Design review of a nanobody against a Chromobacterium phage tail assembly protein

The nanobody covered a surface of this Chromobacterium phage tail assembly protein made up of a helix near the C-terminus, the strands beside it and the proline-containing tail that follows it. All structures and outcomes here were computed predictions, and none was measured.

Target sequence: MAVKEYQLSAPIEAHGETLTVLSLSQPTNRQVQEIGMLPYRVSDDGTPQPLPQWCARYIAKSASIPPSSVDQIALHDFNELCWAMVGFFMKPESKP

Starting nanobody: EVQLVESGGGLVQAGGSLRLSCVASGITSFSPFMAWYRQPPGNERDWVATIIAFLTYYADSVKGRFTVSRDNAKNTLYLQMNSLEPEDTATYYCWDLMYKIWGQGTLVTVSS

Co-folded model of the target and the binder:
Amino acid sequence: MAVKEYQLSAPIEAHGETLTVLSLSQPTNRQVQEIGMLPYRVSDDGTPQPLPQWCARYIAKSASIPPSSVDQIALHDFNELCWAMVGFFMKPESKP
Amino acid sequence: EVQLVESGGGLVQAGGSLRLSCVASGITSFSPFMAWYRQPPGNERDWVATIIAFLTYYADSVKGRFTVSRDNAKNTLYLQMNSLEPEDTATYYCWDLMYKIWGQGTLVTVSS
């Protein structure tokens, strides 16, 4: 399974290194169980909504970076990453 | 109100390339969940590709030949189609999962 790369708009510090790119792996069922919450809720009209505090935990596990490093991510990158975490749970060919 | 308008379709010989565009209007940006579908003449609509944020997914029949991308500054979704084959002949539609709307479609005809 290929790892997805995301180019950060600003560097972060993780594991004693400066990172400009995150390598994202799809969360495993075990990681989901360890976190204990999906990174989204479903609104009344059936659309998913990211839960930012939970998305942050998924980002940390997916990118193999500490939670403190996730706090350094520029806000618009964080938004993109939150939606990517939700996207890992969706069937790509879904339609109403 | 949100409207999706596809463009870029046309007649092309097998082996050729086309780039389809889908422009959203009535709001400032696409939702994170966008897709391309196609309907061959006389057949059902088939899934082609999906983009969720920066993640991309493709039907097996187009993998390696088609690329979905987006340009948020232009509020435009693209489908780059390379190595086109006659079986790619179809009306192509973009679809926004969150607003649950379809575009009107753009016809692609691939001649042998």
């Amino acid at each position: 399974m290929a790892v997805k790369e995301y180019q950060l708009s600003a560097p972060i510090e993780a594991h004693g290194e400066t990172l400009t790119v995150l390598s994202l792996s799809q969360p495993t069922n075990r990681q989901v169980q360890e976190i204990g919450m999906l990174p989204y809720r479903v609104s009344d009209d059936g659309t998913p909504q990211p839960l930012p505090q939970w998305c942050a935990r998924y980002i940390a596990k997916s990118a193999s970076i500490p939670p403190s490093s996730v706090d350094q991510i520029a806000l618009h990158d964080f938004n993109e990453l939150c939606w990517a975490m939700v996207g890992f749970f969706m069937k790509p060919e879904s339609k109403p | 109100e949100v409207q999706l308008v596809e463009s870029g379709g046309g007649l092309v010989q097998a082996g050729g390339s086309l780039r389809l565009s889908c422009v959203a209007s009535g709001i400032t940006s696409f939702s994170p969940f966008m897709a391309w579908y196609r309907q061959p003449p006389g057949n059902e609509r088939d899934w082609v590709a999906t983009i969720i944020a920066f993640l991309t997914y493709y039907a097996d029949s187009v993998k390696g030949r088609f690329t979905v991308s987006r340009d948020n500054a232009k509020n435009t979704l693209y489908l780059q189609m390379n190595s086109l084959e006659p079986e790619d002949t179809a009306t192509y539609y973009c679809w926004d999962l969150m607003y649950k709307i379809w575009g009107q479609g753009t016809l692609v005809t691939v001649s042998s």

Residues are numbered sequentially along each chain, not by an antibody scheme. At the start, the nanobody's CDR2 lay against the target helix around Trp83 and Ala84, with CDR1 and CDR3 also reaching Trp83. Binder Trp47, Thr50, Tyr57 and Trp95 met the tail. Each design was made from, and compared with, the best one so far, called the parent.

Design 1. T50R decreased predicted affinity and was not kept. Binder Thr50, in CDR2, had rested on target Pro92 and hydrogen-bonded to its backbone. Arginine preserved both interactions and added a bond to the backbone of target Lys91. Elsewhere, binder Phe33 lost target Pro48 and Trp83, while binder Leu97 picked up Pro48. The extra bond apparently did not repay the cost of accommodating a long, charged side chain.

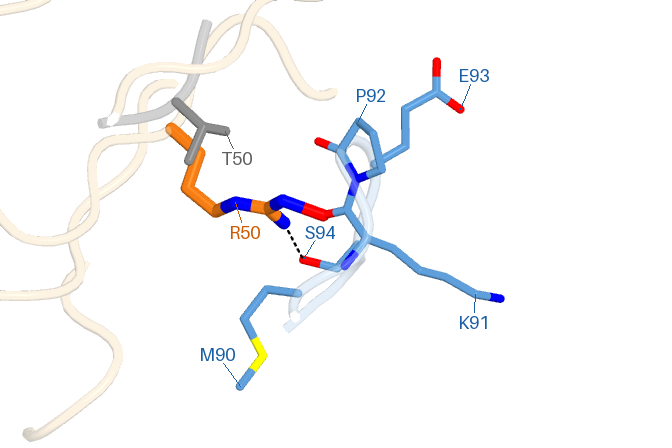
T50R beside target Lys91, Pro92 and Glu93, with the old side chain in gray, the new one in orange and target residues in blue. These views use one predicted model apiece and draw its polar contacts as dashes; the text goes by what most predictions agree on, which may be fewer bonds.

Design 2. A53V came out behind in the prediction, so alanine stayed. Binder Ala53, in CDR2, had touched target Trp83, and valine reached target Glu80 as well. A branched side chain may have been too bulky this close to the helix, despite the added contact.

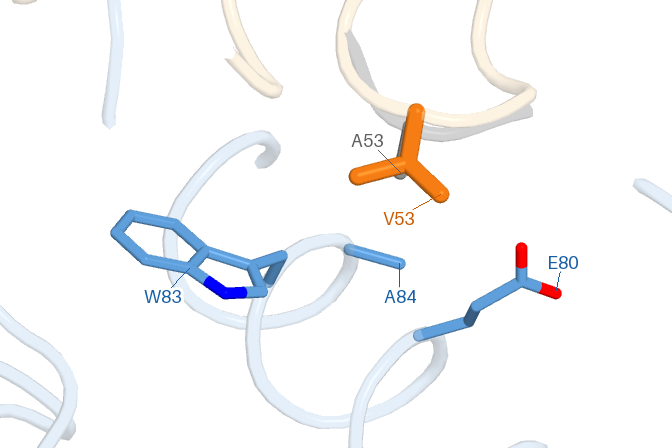
A53V with target Glu80, Trp83 and Ala84.

Design 3. With L97Q, predicted affinity increased, and this design became the parent. Binder Leu97, in CDR3, had only grazed target Ser94, and glutamine made no consistent contact. Binder Phe33 again lost target Pro48 and Trp83, so that loss alone was unlikely to explain design 1. The contacts did not account for the gain, although a polar side chain may have suited a position with so little to bury.

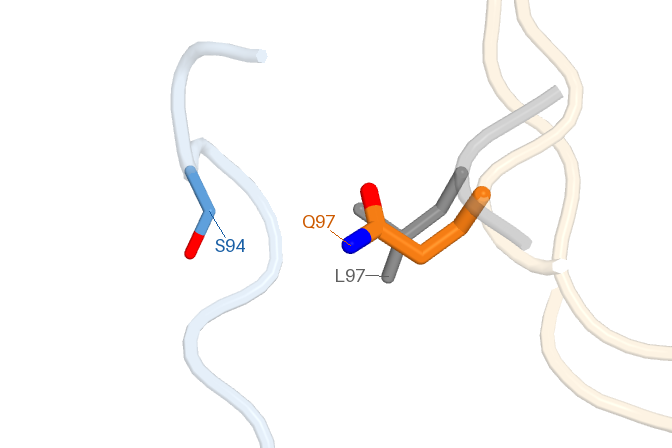
L97Q near target Ser94.

Design 4. F33W came out ahead in the prediction and was carried forward with L97Q. In the parent, this CDR1 phenylalanine touched only target Met90. Tryptophan held Met90 and also reached target Pro48, suggesting that its larger ring better spanned the space between the strand and the start of the tail.

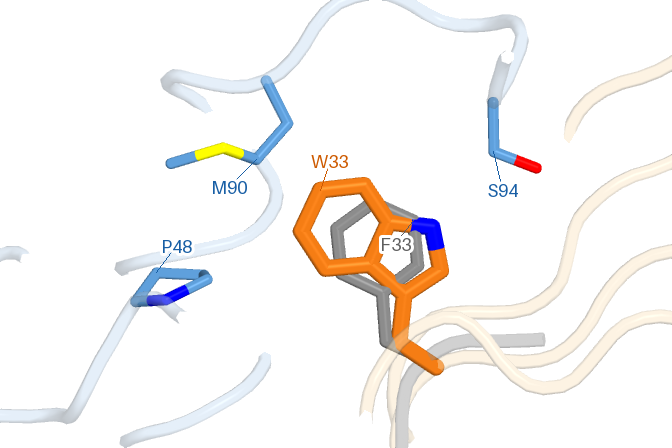
F33W with target Pro48, Met90 and Ser94.

Design 5. F30Y+T50D left predicted affinity about the same, and neither mutation was kept. Binder Phe30, in CDR1, had no stable partner, whereas tyrosine lay against target Glu80 and hydrogen-bonded to it. Aspartate at binder position 50 gave up threonine's bond to the backbone of target Pro92. A gain and a loss may have cancelled, or both may have mattered little.

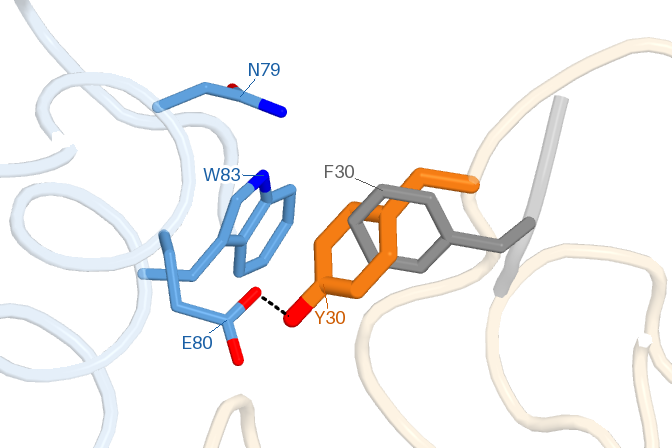
F30Y with target Asn79, Glu80 and Trp83.

Design 6. S29E finished about level with the parent in the prediction and was set aside. Neither serine nor glutamate at this CDR1 position engaged the target. Binder Ile52 gained contact with target Trp83 and binder Phe54 lost target Glu80, with no evident net effect.

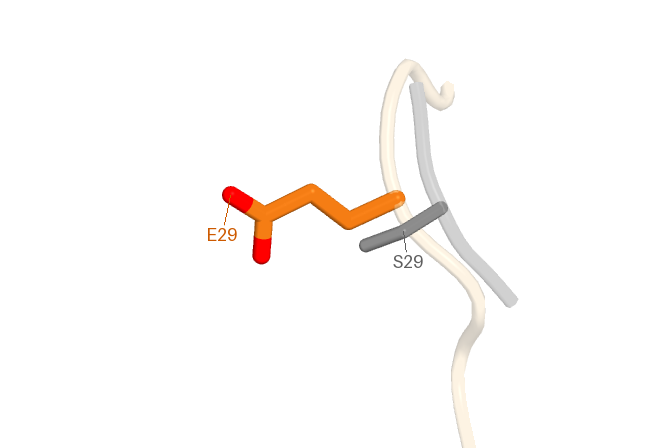
S29E, with no target residue close enough to be drawn.

Design 7. A53K sharply decreased predicted affinity and was dropped. In the parent, binder Ala53 nestled among target Glu80, Trp83 and Ala84. With lysine, the nanobody could not be placed reliably. Lysine can pair with glutamate, but this result and the valine result together suggested that the site lacked room for larger side chains.

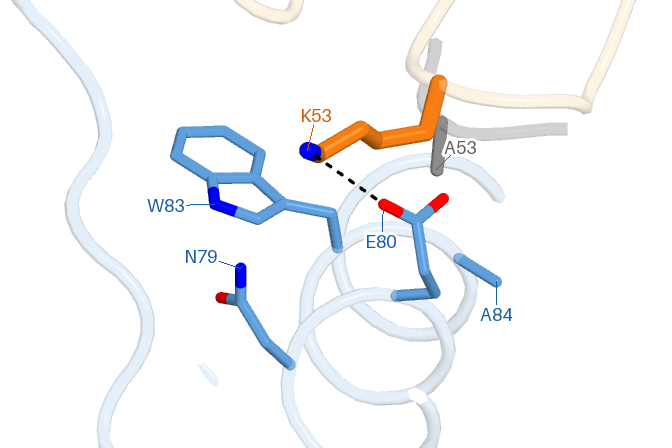
A53K with target Glu80, Trp83 and Ala84.

Design 8. F54W fell behind in the prediction, and the parent stood. Binder Phe54, in CDR2, occupied a largely hydrophobic pocket formed by target Tyr6, Leu24, Glu80, Leu81 and Ala84. Tryptophan retained those neighbours and hydrogen-bonded to the backbone of target Glu5. Binder Trp47 also gained a bond to the backbone of target Pro92, while binder Leu55 lost target Gly87. The larger ring may have disturbed the fit of CDR2 by more than the new bonds could offset.

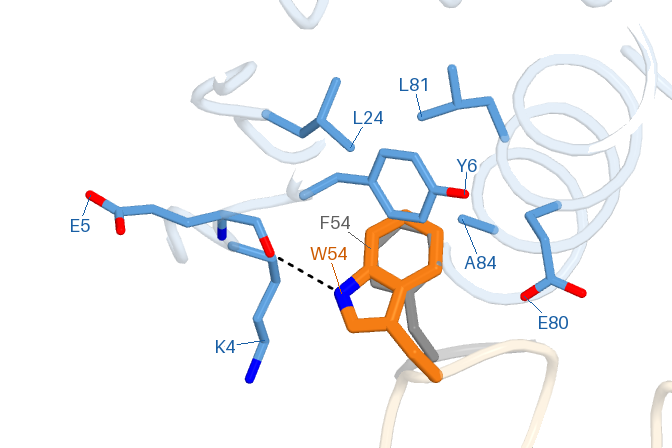
F54W among target Glu5, Tyr6, Leu24, Leu81 and Ala84.

Design 9. Predicted affinity decreased greatly with P32L+F54Y, and the pair was discarded. Binder Pro32, in CDR1, had leaned on target Trp83, and binder Phe54 had filled its pocket, but the variant had no dependable binding geometry. Removing proline could have loosened the loop, and tyrosine could have pushed a hydroxyl into nonpolar surroundings. The two effects could not be separated.

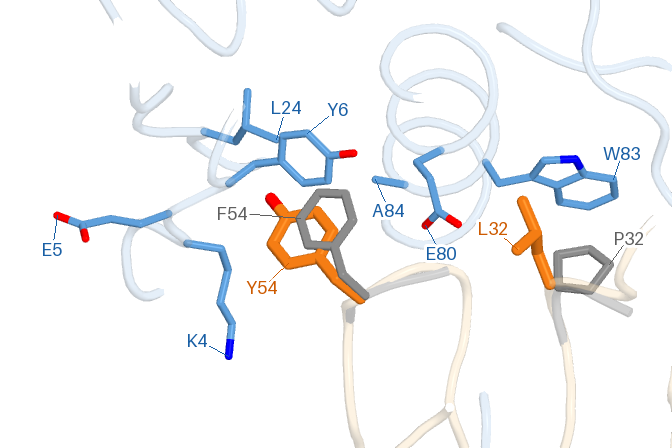
P32L+F54Y with target Tyr6, Leu24, Trp83 and Ala84.

Design 10. I52T came out far behind in the prediction and was not retained. Binder Ile52, in CDR2, had covered target Gly87 and Met90, and threonine left the modelled complex uncertain. Glycine leaves a hollow on a helix surface, which the smaller, more polar threonine probably filled less well.

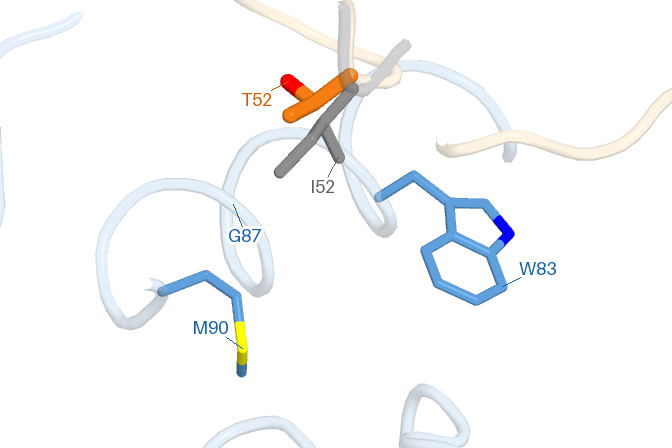
I52T, laid onto the earlier design's pose, with target Trp83, Gly87 and Met90.

Design 11. M98L made no appreciable difference to predicted affinity, so methionine stayed. At this CDR3 position, both side chains touched target Thr47 and Trp83, consistent with one hydrophobic residue standing in for another. Binder Thr50 lost its bond to the backbone of target Pro92, and binder Phe54 lost target Glu80, suggesting that neither interaction was essential.

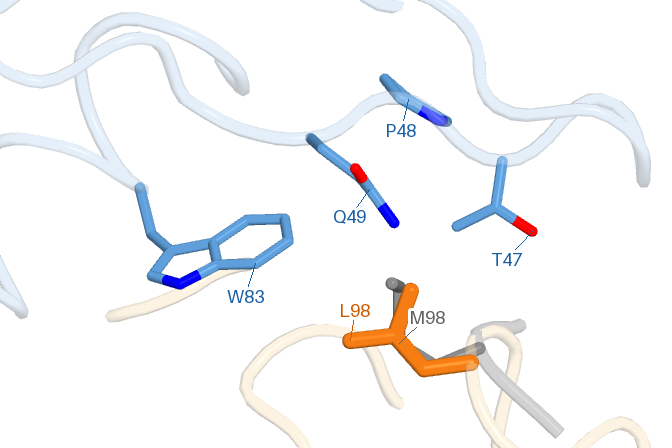
M98L with target Thr47, Pro48, Gln49 and Trp83.

Design 12. F30L+Y99R increased predicted affinity, and both mutations joined the parent. Neither binder position 30 in CDR1 nor position 99 in CDR3 made a persistent target contact, before or after. The contacts therefore offered no explanation, and neither mutation could be credited alone.

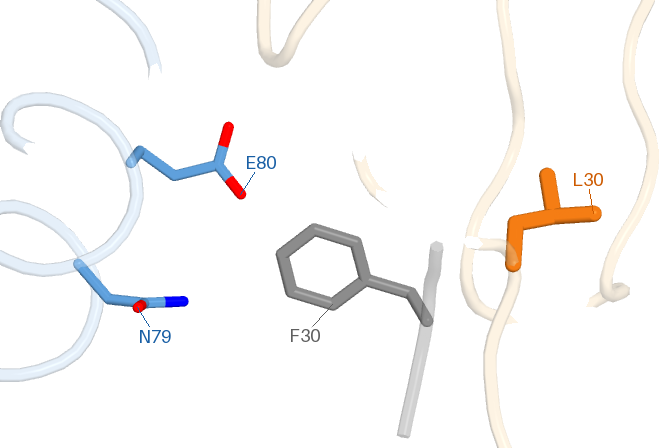
F30L near target Asn79 and Glu80.

Design 13. F54E+L55N brought a large decrease in predicted affinity and went no further. Next to binder Phe54 in its pocket, binder Leu55 had lain against target Lys4, Ala84, Gly87 and Phe88. With both replaced, no convincing arrangement of the complex emerged. Loss of hydrophobic packing was the likely cause, although each mutation's share was unknown.

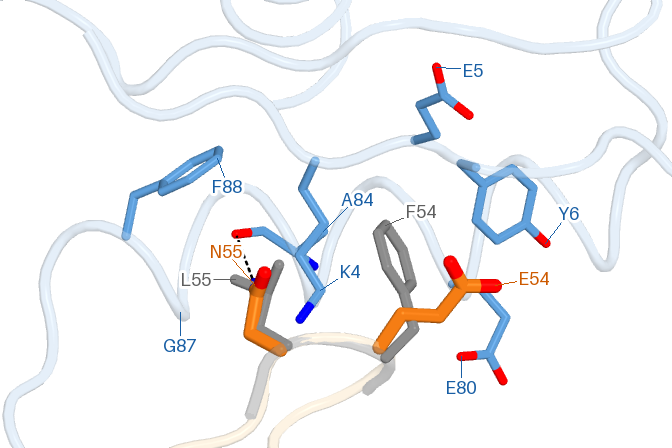
F54E+L55N with target Lys4, Tyr6, Ala84 and Phe88.

Design 14. Y57D came out ahead in the prediction and was adopted. Binder Tyr57, in CDR2, had hydrogen-bonded to the backbone of target Gly87 and rested on target Pro92, which aspartate merely brushed. In the binder framework, Tyr37 gained a bond to the backbone of target Glu93, while Trp47 lost contact with that residue. The tail may have settled more favorably against the framework, but the local contacts alone did not explain the gain.

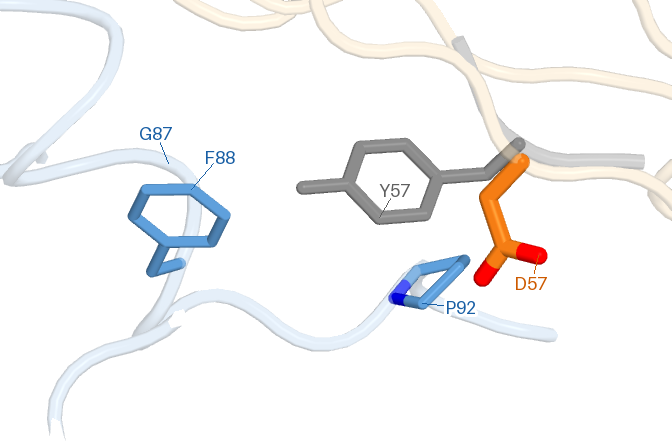
Y57D with target Gly87, Phe88 and Pro92.

Design 15. With I52D, predicted affinity decreased steeply, and the parent was unchanged. Binder Ile52 had still covered target Gly87 and Met90, whereas the aspartate variant could not be positioned with confidence. As with threonine, a polar group seemed ill suited to this patch, and burying a charge would add a further cost.

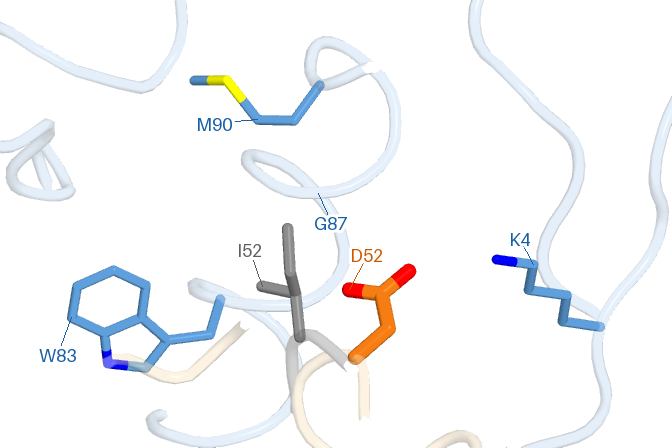
I52D with target Trp83, Gly87 and Met90.

Design 16. F54L+W95Q ended far behind in the prediction and was not kept. Leucine at binder position 54 still touched target Lys4, Tyr6, Leu24 and Ala84, but no longer reached Glu80 or Leu81. In CDR3, glutamine lost the contact that binder Trp95 had made with target Pro96. An underfilled pocket, a looser tail or both could have been responsible.

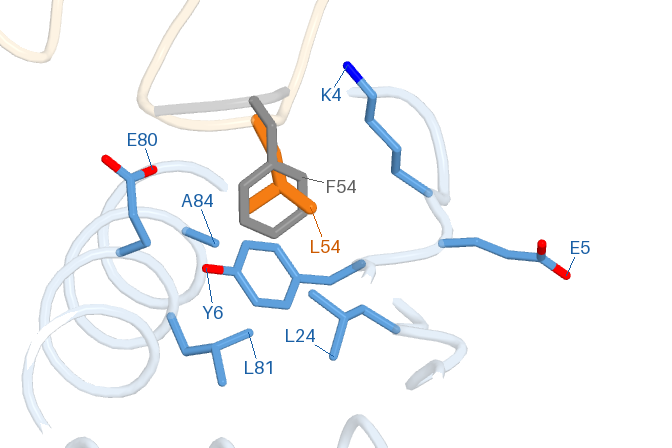
F54L among target Tyr6, Leu24, Glu80, Leu81 and Ala84.

The best design overall was design 14, which carried F30L+F33W+Y57D+L97Q+Y99R. It came out far ahead of the starting nanobody in the prediction, with a confidently modelled interface.

Final nanobody: EVQLVESGGGLVQAGGSLRLSCVASGITSLSPWMAWYRQPPGNERDWVATIIAFLTDYADSVKGRFTVSRDNAKNTLYLQMNSLEPEDTATYYCWDQMRKIWGQGTLVTVSS

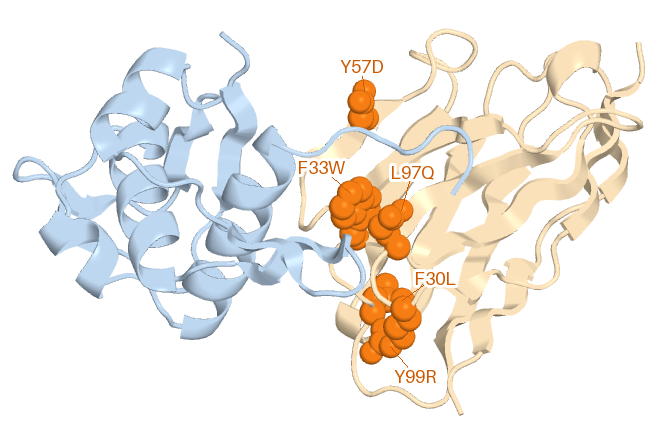
The whole final complex, with the target in pale blue, the binder in pale orange and side chains that differ from the start as orange spheres.

Against this target, the predictions favored a closely fitted hydrophobic CDR2: Ile52 over target Gly87 and Met90, a small Ala53 against target Trp83, and Phe54 in the pocket by target Tyr6, Leu24 and Leu81, with binder Leu55 alongside. They preferred tryptophan at binder position 33, spanning target Pro48 and Met90. Binder Pro32 and either methionine or leucine at position 98 completed the packing around target Trp83.

Along the tail, the best model placed aromatic rings against prolines, with binder Trp47 on target Pro92 and binder Tyr37, Trp95 and Trp102 on target Pro96. Binder Tyr37 and Gln97 hydrogen-bonded to target Glu93, and binder Glu44 formed a salt bridge with target Lys95, although the framework residues were never varied. At the edges of the binder's interface, the predictions favored Asp57, Gln97 and the pairing of Leu30 with Arg99. They disfavored arginine at binder position 50, polar residues at 52, added bulk at 53 and every design that replaced Phe54, even when the change brought extra hydrogen bonds.